# Changing a nanobody against a DUF1330 protein

The surface covered by this nanobody spanned a helix and the neighboring strands of a DUF1330 domain-containing protein from Campylobacterales. It mixed aromatic and aliphatic side chains with polar and charged ones.

Target sequence: MEKYTVVIEGTFNDNKMQSEEFAQYSKRSNANGEAHGGIVKNKFMIEGNLTQSNTPHFVILIEFPSKDAAKKAFSSEEYLSIIYLRDIIFKDVKILLPK

Starting nanobody: QVQLVESGGGLVQAGGSLRLSCAASGRTFVVNLFGWFRQAQGKEREFVATIDWFGGSTYYTNSVKGRFTISRDDATNTVYLQMNSLKPEDTAIYYCAAGRSWFFAFYTEADDYDYWGQGTQVTVSS

Folding the sequences together gives this model.
Amino acid sequence: MEKYTVVIEGTFNDNKMQSEEFAQYSKRSNANGEAHGGIVKNKFMIEGNLTQSNTPHFVILIEFPSKDAAKKAFSSEEYLSIIYLRDIIFKDVKILLPK
Amino acid sequence: QVQLVESGGGLVQAGGSLRLSCAASGRTFVVNLFGWFRQAQGKEREFVATIDWFGGSTYYTNSVKGRFTISRDDATNTVYLQMNSLKPEDTAIYYCAAGRSWFFAFYTEADDYDYWGQGTQVTVSS
Repeated sequence: MEKYTVVIEGTFNDNKMQSEEFAQYSKRSNANGEAHGGIVKNKFMIEGNLTQSNTPHFVILIEFPSKDAAKKAFSSEEYLSIIYLRDIIFKDVKILLPK
Repeated sequence: QVQLVESGGGLVQAGGSLRLSCAASGRTFVVNLFGWFRQAQGKEREFVATIDWFGGSTYYTNSVKGRFTISRDDATNTVYLQMNSLKPEDTAIYYCAAGRSWFFAFYTEADDYDYWGQGTQVTVSS
């Protein structure tokens, strides 16, 4: 049994960091992820990009008890019910499953 | 699972300074957002400041901006509130709180925090 880290990167839509939609998404996604054992391992606000390619605003590392727990967290009924908020607040978001 | 213990309160004259400390122990890895709230006699507990443990980003209520500074010491799992230019209206019981924020949302409501200290009294005389 090995712990598994998910990498989330994304970019906010204009003025959405202070929005009620973001506050609600943050609270509900946190509660859902915690219910599946997720713990934040690190978070970065991205200041810049040394290669001038596409640059996310943030990167977040979340550790789960297993890869299966991570997959369940992001496919749960609770998570699916808040995807509409995710689509409002993020211009781009990727939830990445490392090898 | 997480225990929070505040210290550093006391009596101070207006214009003075105090530094509050909040030592966290137990399963501290489950939390990543720390905050200070205060409750004056006869009032509801109100948000003062919060710090994201990762990266150290901070957010303050308007009445303390420029006077109070929240900070952290990773080595000792301790959060501080440096209070300068104190005013009588800062008189309150100050509480340390800890919670979880997966994204960079700062929570300003007490109900968003899972763990609480017992409080430390700050009294600012005129």

All structures were computed, and each effect reflects a model's rating of the interface rather than a measurement. Numbering runs sequentially along each chain, not by an antibody scheme. Every change was made in the binder, and each variant was compared with its parent, the best design up to that point.

## F104K

Phe104 in CDR3 lay against target Lys43, Phe44, Met45, Phe58 and Ile60. The F104K variant was predicted to engage the target far less strongly than the parent. The model could not place it reliably, probably because a charge suited this largely hydrophobic patch poorly.

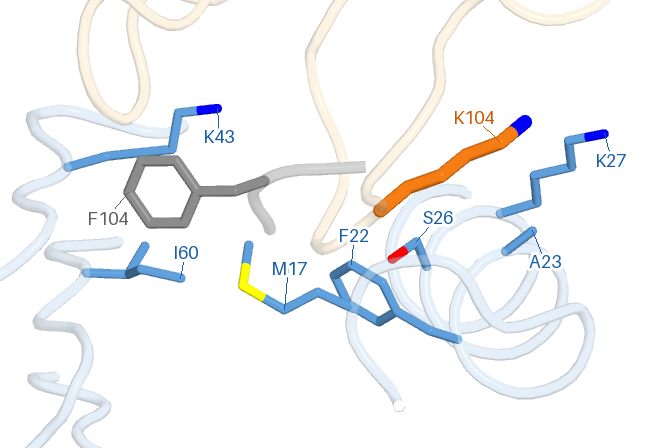
F104K overlaid on the parent's pose near target Phe22, Lys43 and Ile60, with the old side chain gray, the new one orange and target residues blue. Each close-up shows one of several predicted models, with close polar atoms joined by dashes; the discussion ignores those that don't recur across predictions.

## Y107K

Tyr107 in CDR3 rested on target Ser26 and Lys27 and hydrogen-bonded to the Lys27 backbone. With Y107K, predicted affinity held about steady, and the parent stayed. Lysine only grazed target Lys27 and Asn30, suggesting that the ring had contributed little.

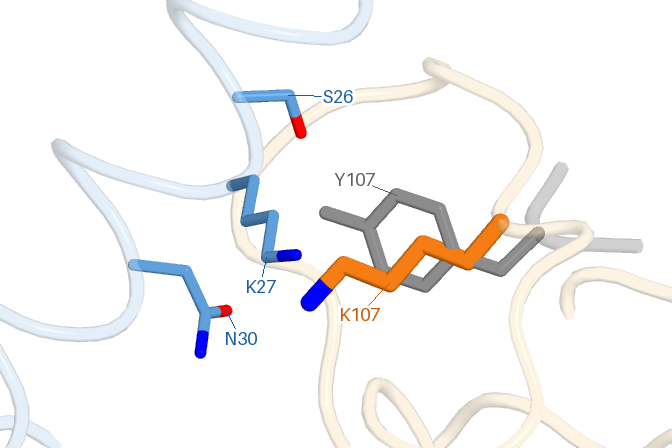
Y107K with target Ser26, Lys27 and Asn30.

## R100K

Arg100 in CDR3 formed a salt bridge with target Glu34 and a backbone hydrogen bond to Asn30. Carrying R100K, the binder was expected to attach more firmly, and it became the parent. Lysine made the same contacts, so they did not explain the gain.

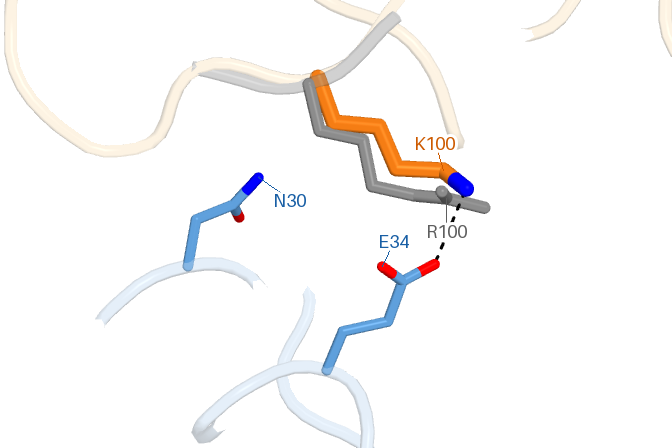
R100K with target Asn30 and Glu34.

## F104Y

F104Y added a hydroxyl to the ring that sat among target Met45, Phe58 and Ile60. The variant lost predicted affinity and was dropped. Tyrosine reached target Met17 and hydrogen-bonded to the backbone of Lys43, Phe44 and Met45, but left Ile60. Those bonds may not have repaid the cost of burying a polar group.

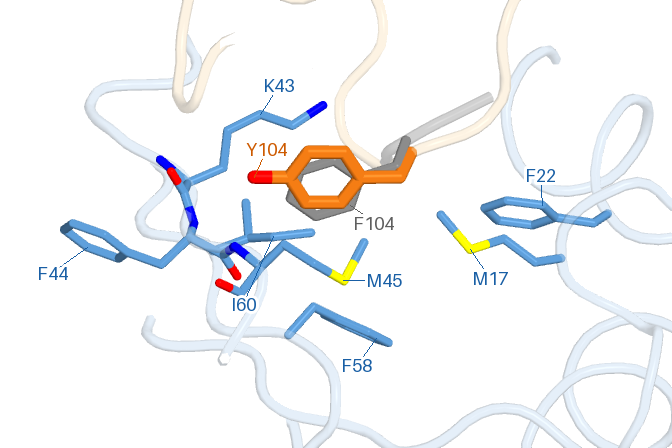
F104Y with target Met17, Lys43, Phe44, Met45, Phe58 and Ile60.

## F103L and A105S

In CDR3, Phe103 nestled among target Ile8, Phe22, Tyr25, Phe58, Ile60 and Phe90, while Ala105 touched Phe22. Modelled binding of the double variant was weaker than the parent's, and it was set aside. Leu103 no longer reached target Ile8, Phe58 or Phe90, and Ser105 traded Phe22 for a hydrogen bond to Ser26. Either loss of hydrophobic contact could have been responsible.

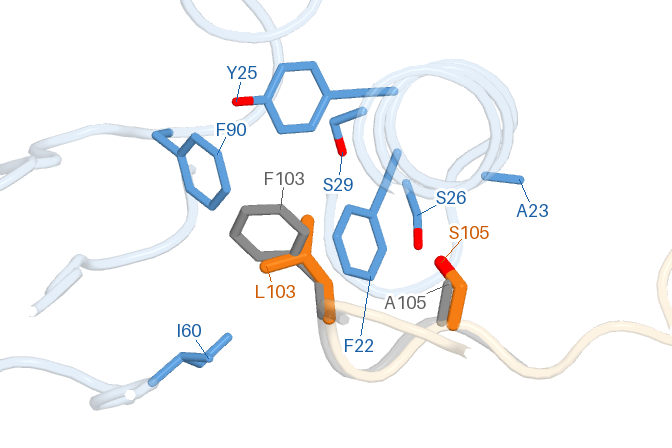
F103L and A105S with target Phe22, Tyr25, Ser26, Ile60 and Phe90.

## F54W

Phe54 in CDR2 lay along the target strand from Val40 to Lys43. The F54W variant was computed to engage the target much less strongly, so the parent stayed. No dependable binding geometry emerged; the larger ring may have fitted the strand poorly.

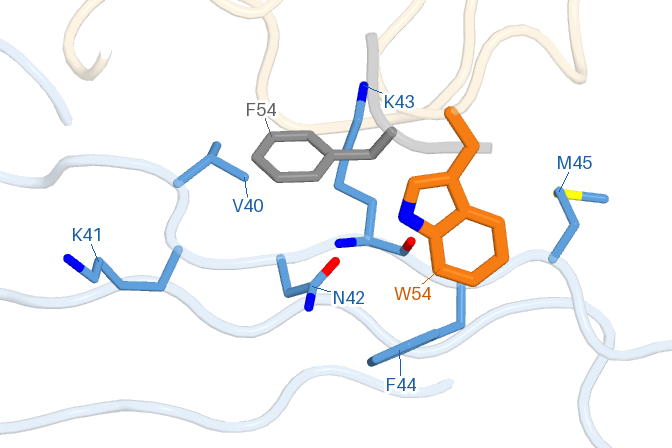
F54W overlaid on the parent's pose, with target Val40 through Met45.

## G55A

Gly55 in CDR2 had no lasting contact with the target. Through G55A, predicted affinity rose, and the change was carried forward. Alanine made no lasting contact either, and binder Tyr107 lost a hydrogen bond to target Ser26. Contacts did not explain the gain, though alanine may have stiffened the loop.

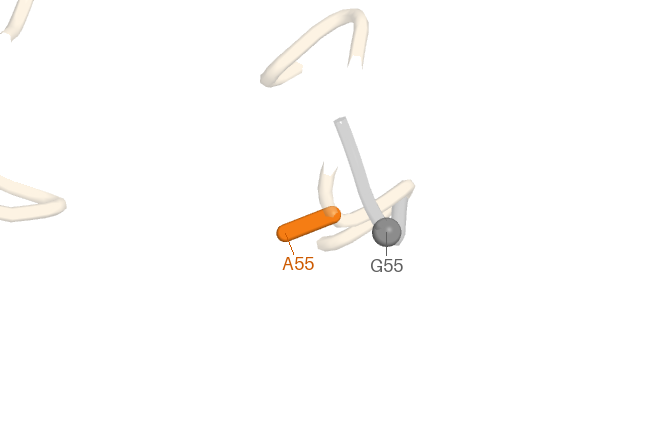
G55A, with no target residue near enough to draw.

## S101A

Ser101 in CDR3 hydrogen-bonded through its backbone to target Lys43. Carrying S101A, the binder was expected to attach far less firmly, and the parent stayed. The bond survived and binder Phe106 reached target Gln18, but Phe103 lost target Ile8 and Phe104 lost Phe44. The loop seemed to have shifted unfavorably in this background.

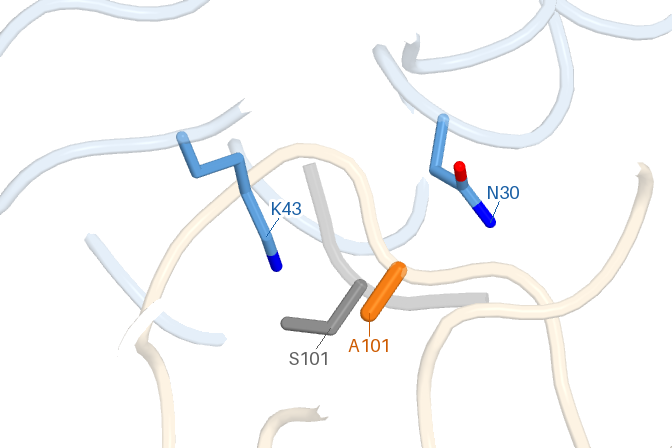
S101A with target Asn30 and Lys43.

## K100Q

Lys100 held the salt bridge to target Glu34. The K100Q variant roughly kept the parent's predicted affinity and was not adopted. Glutamine hydrogen-bonded to target Glu34 and to the backbone of Gly38 and Val40, which plausibly compensated for the missing charge.

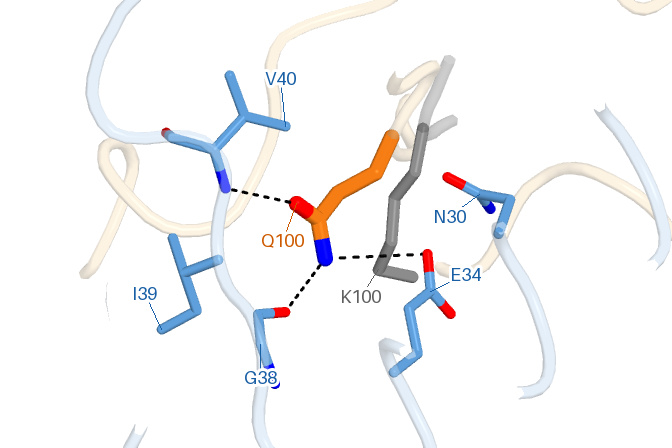
K100Q with target Asn30, Glu34, Gly38 and Val40.

## N32D and W102L

Asn32 in CDR1 brushed target Val40 and Lys43. Trp102 in CDR3 hydrogen-bonded to target Asn30 and fitted against Gly33, Gly38, Val40 and Ile62. Modelled binding of the double variant was far weaker, and it was discarded. Its placement was uncertain. Leucine may have underfilled the space between helix and strands, but the new aspartate could also have mattered.

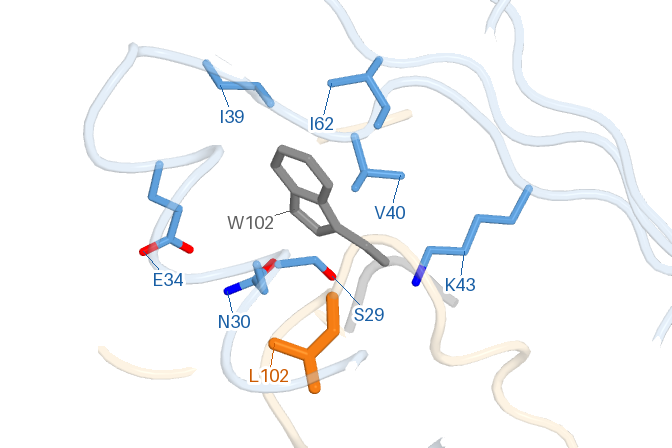
W102L with target Asn30, Glu34, Val40 and Ile62.

## G99K, K100Q and S101A

In CDR3, Gly99 had no persistent target contact, Lys100 paired with target Glu34, and the Ser101 backbone bonded to Lys43. The triple variant was predicted to engage the target more strongly and became the parent.

Lys99 grazed target Asn30, Ala101 kept its bond, and Gln100 bonded to Glu34 and the Gly38 and Val40 backbone while touching Ile39. Binder Phe103 gained a backbone bond to target Lys43 but left Phe22, and Trp102 lost a bond to Asn30. Since K100Q alone had been neutral and S101A very unfavorable, the effects seemed to depend on context, perhaps through loop shape.

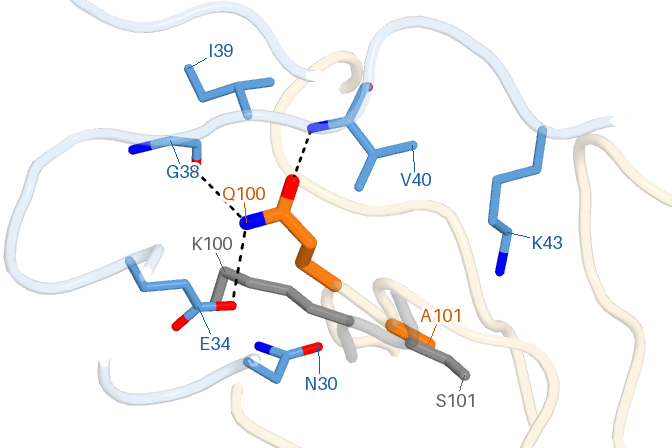
K100Q and S101A with target Asn30, Glu34, Gly38, Val40 and Lys43.

## F54W, F104L and Y107F

Phe54 covered target Val40 to Lys43, Phe104 touched Lys43, Met45, Phe58 and Ile60, and Tyr107 leaned on Lys27. With these changes, predicted affinity fell sharply, and none was kept. Trp54 lost target Val40, Leu104 touched only Met17 and Met45, and Phe107 met Ser26 and Lys27. F54W had already fared badly alone, though leucine's shorter reach may have added to the loss.

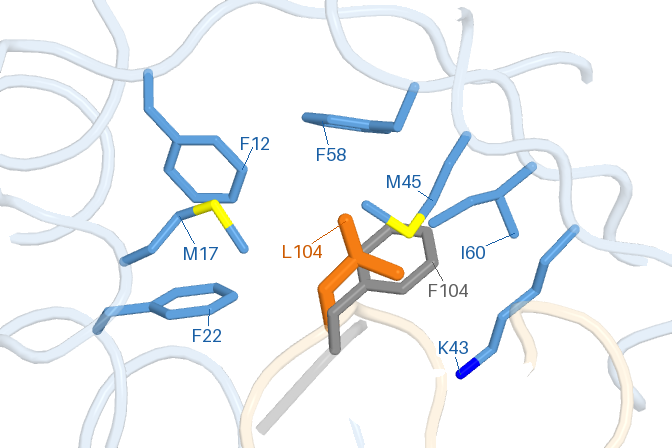
F104L with target Met17, Met45, Phe58 and Ile60.

## F54Y, F103R and Y107A

Phe54 lay on the target strand around Lys41, Phe103 sat among target Tyr25, Phe58, Ile60 and Phe90, and Tyr107 touched Lys27. Carrying all three changes, the binder was expected to attach far less firmly, and the parent stayed. The model found no convincing arrangement. Arginine in a hydrophobic pocket was a plausible cause, but was not tested alone.

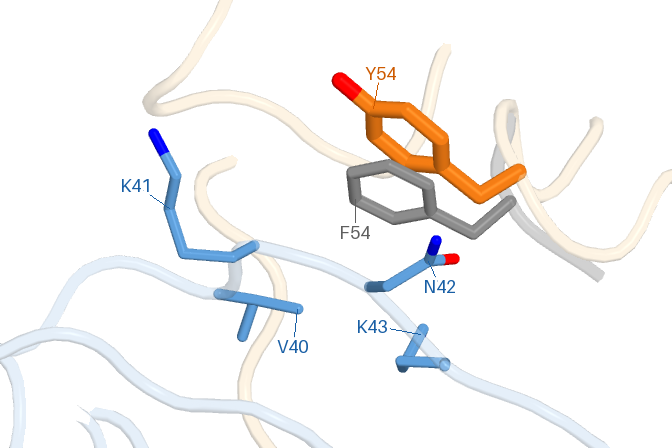
F54Y overlaid on the parent's pose, with target Val40 through Lys43.

## S57L and A105L

Ser57 in CDR2 made no consistent target contact, and Ala105 touched target Phe22. The double variant gained predicted affinity and became the parent. Leu57 skimmed target Met45, Leu105 spread across Phe22, Ala23, Ser26 and Lys27, and binder Phe103 regained target Phe22. Fuller coverage of the helix probably helped, although the changes were not separated.

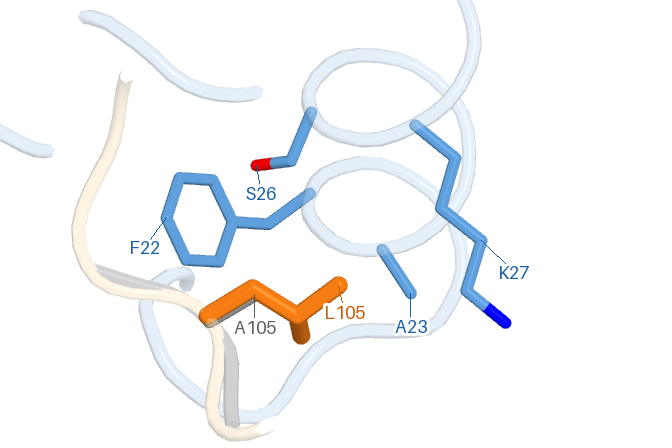
A105L with target Phe22, Ala23, Ser26 and Lys27.

## K99Y

Lys99 made only glancing contact with target Asn30. Modelled binding of the K99Y variant was far weaker, and it was dropped. Tyrosine hydrogen-bonded to target Asn30, but binder Trp102 lost its backbone bond to that residue and its contact with Phe64, while Phe103 left target Phe90. The rigid ring may have displaced the loop.

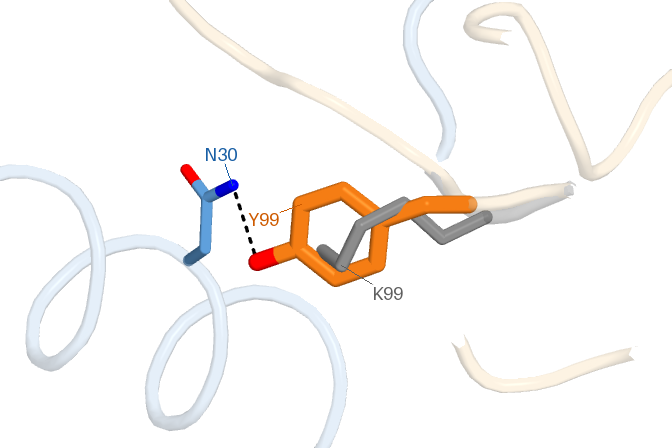
K99Y with target Asn30.

## K99M

K99M replaced the same lysine beside target Asn30 with an uncharged chain. The variant was predicted to engage the target about as strongly as the parent, which stayed. Methionine made no lasting target contact, suggesting that neither the charge nor the light touch was essential.

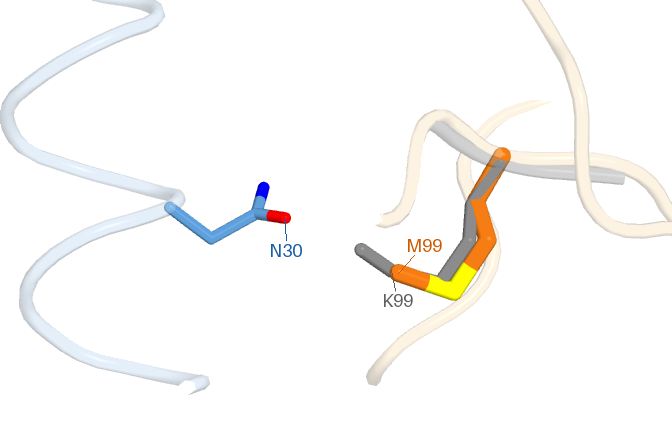
K99M with target Asn30.

## D112N

Asp112 in CDR3, initially salt-bridged to target Lys27, only brushed it in this parent. Through D112N, predicted affinity fell steeply, and the change was not kept. Asparagine had no stable target contact, and binder Phe29, Trp102 and Leu105 lost target Ile39, Gly38 and Phe22, respectively. The carboxylate may have attracted Lys27 from a distance or supported the loop's shape.

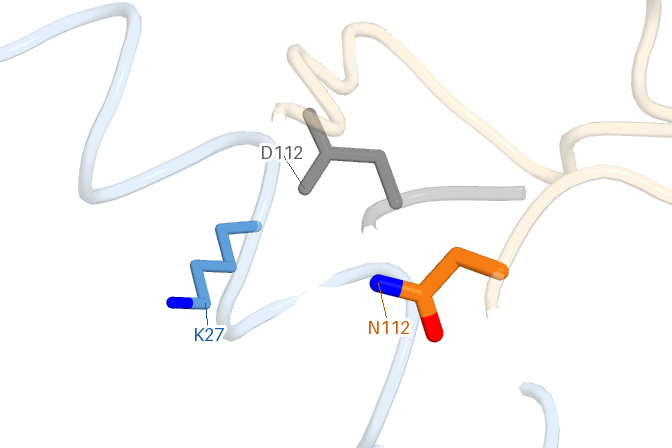
D112N with target Lys27.

## The final design

The best design carried G55A, S57L, G99K, R100Q, S101A and A105L. It was predicted to bind far better than the start, with a confidently modelled interface.

Final nanobody: QVQLVESGGGLVQAGGSLRLSCAASGRTFVVNLFGWFRQAQGKEREFVATIDWFAGLTYYTNSVKGRFTISRDDATNTVYLQMNSLKPEDTAIYYCAAKQAWFFLFYTEADDYDYWGQGTQVTVSS

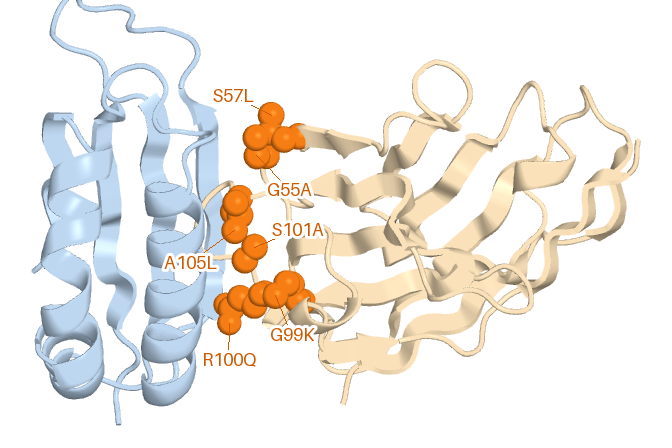
The final complex, with the target pale blue, the binder pale orange and side chains differing from the start as orange spheres.

## What this target wants

The predictions favored an aromatic CDR3 core: Trp102 against target Asn30, Val40 and Ile62, Phe103 among Tyr25, Phe58 and Phe90, and Phe104 on Met45, Phe58 and Ile60. Binder Phe54 covered the adjoining strand, beside a salt bridge from Asp52 to target Lys43. Evidence was most direct for binder positions 54 and 104, since 102 and 103 changed only in combinations.

Around that core, the predictions favored lysine or glutamine at binder position 100 to meet target Glu34, alanine at 55, aspartate at 112 and, as a pair, leucines at 57 and 105. Position 99 accepted a flexible chain, and 107 tolerated losing its ring. They disfavored charge or a hydroxyl at 104, tryptophan at 54, tyrosine at 99, and alanine at 101 without the accompanying changes at 99 and 100.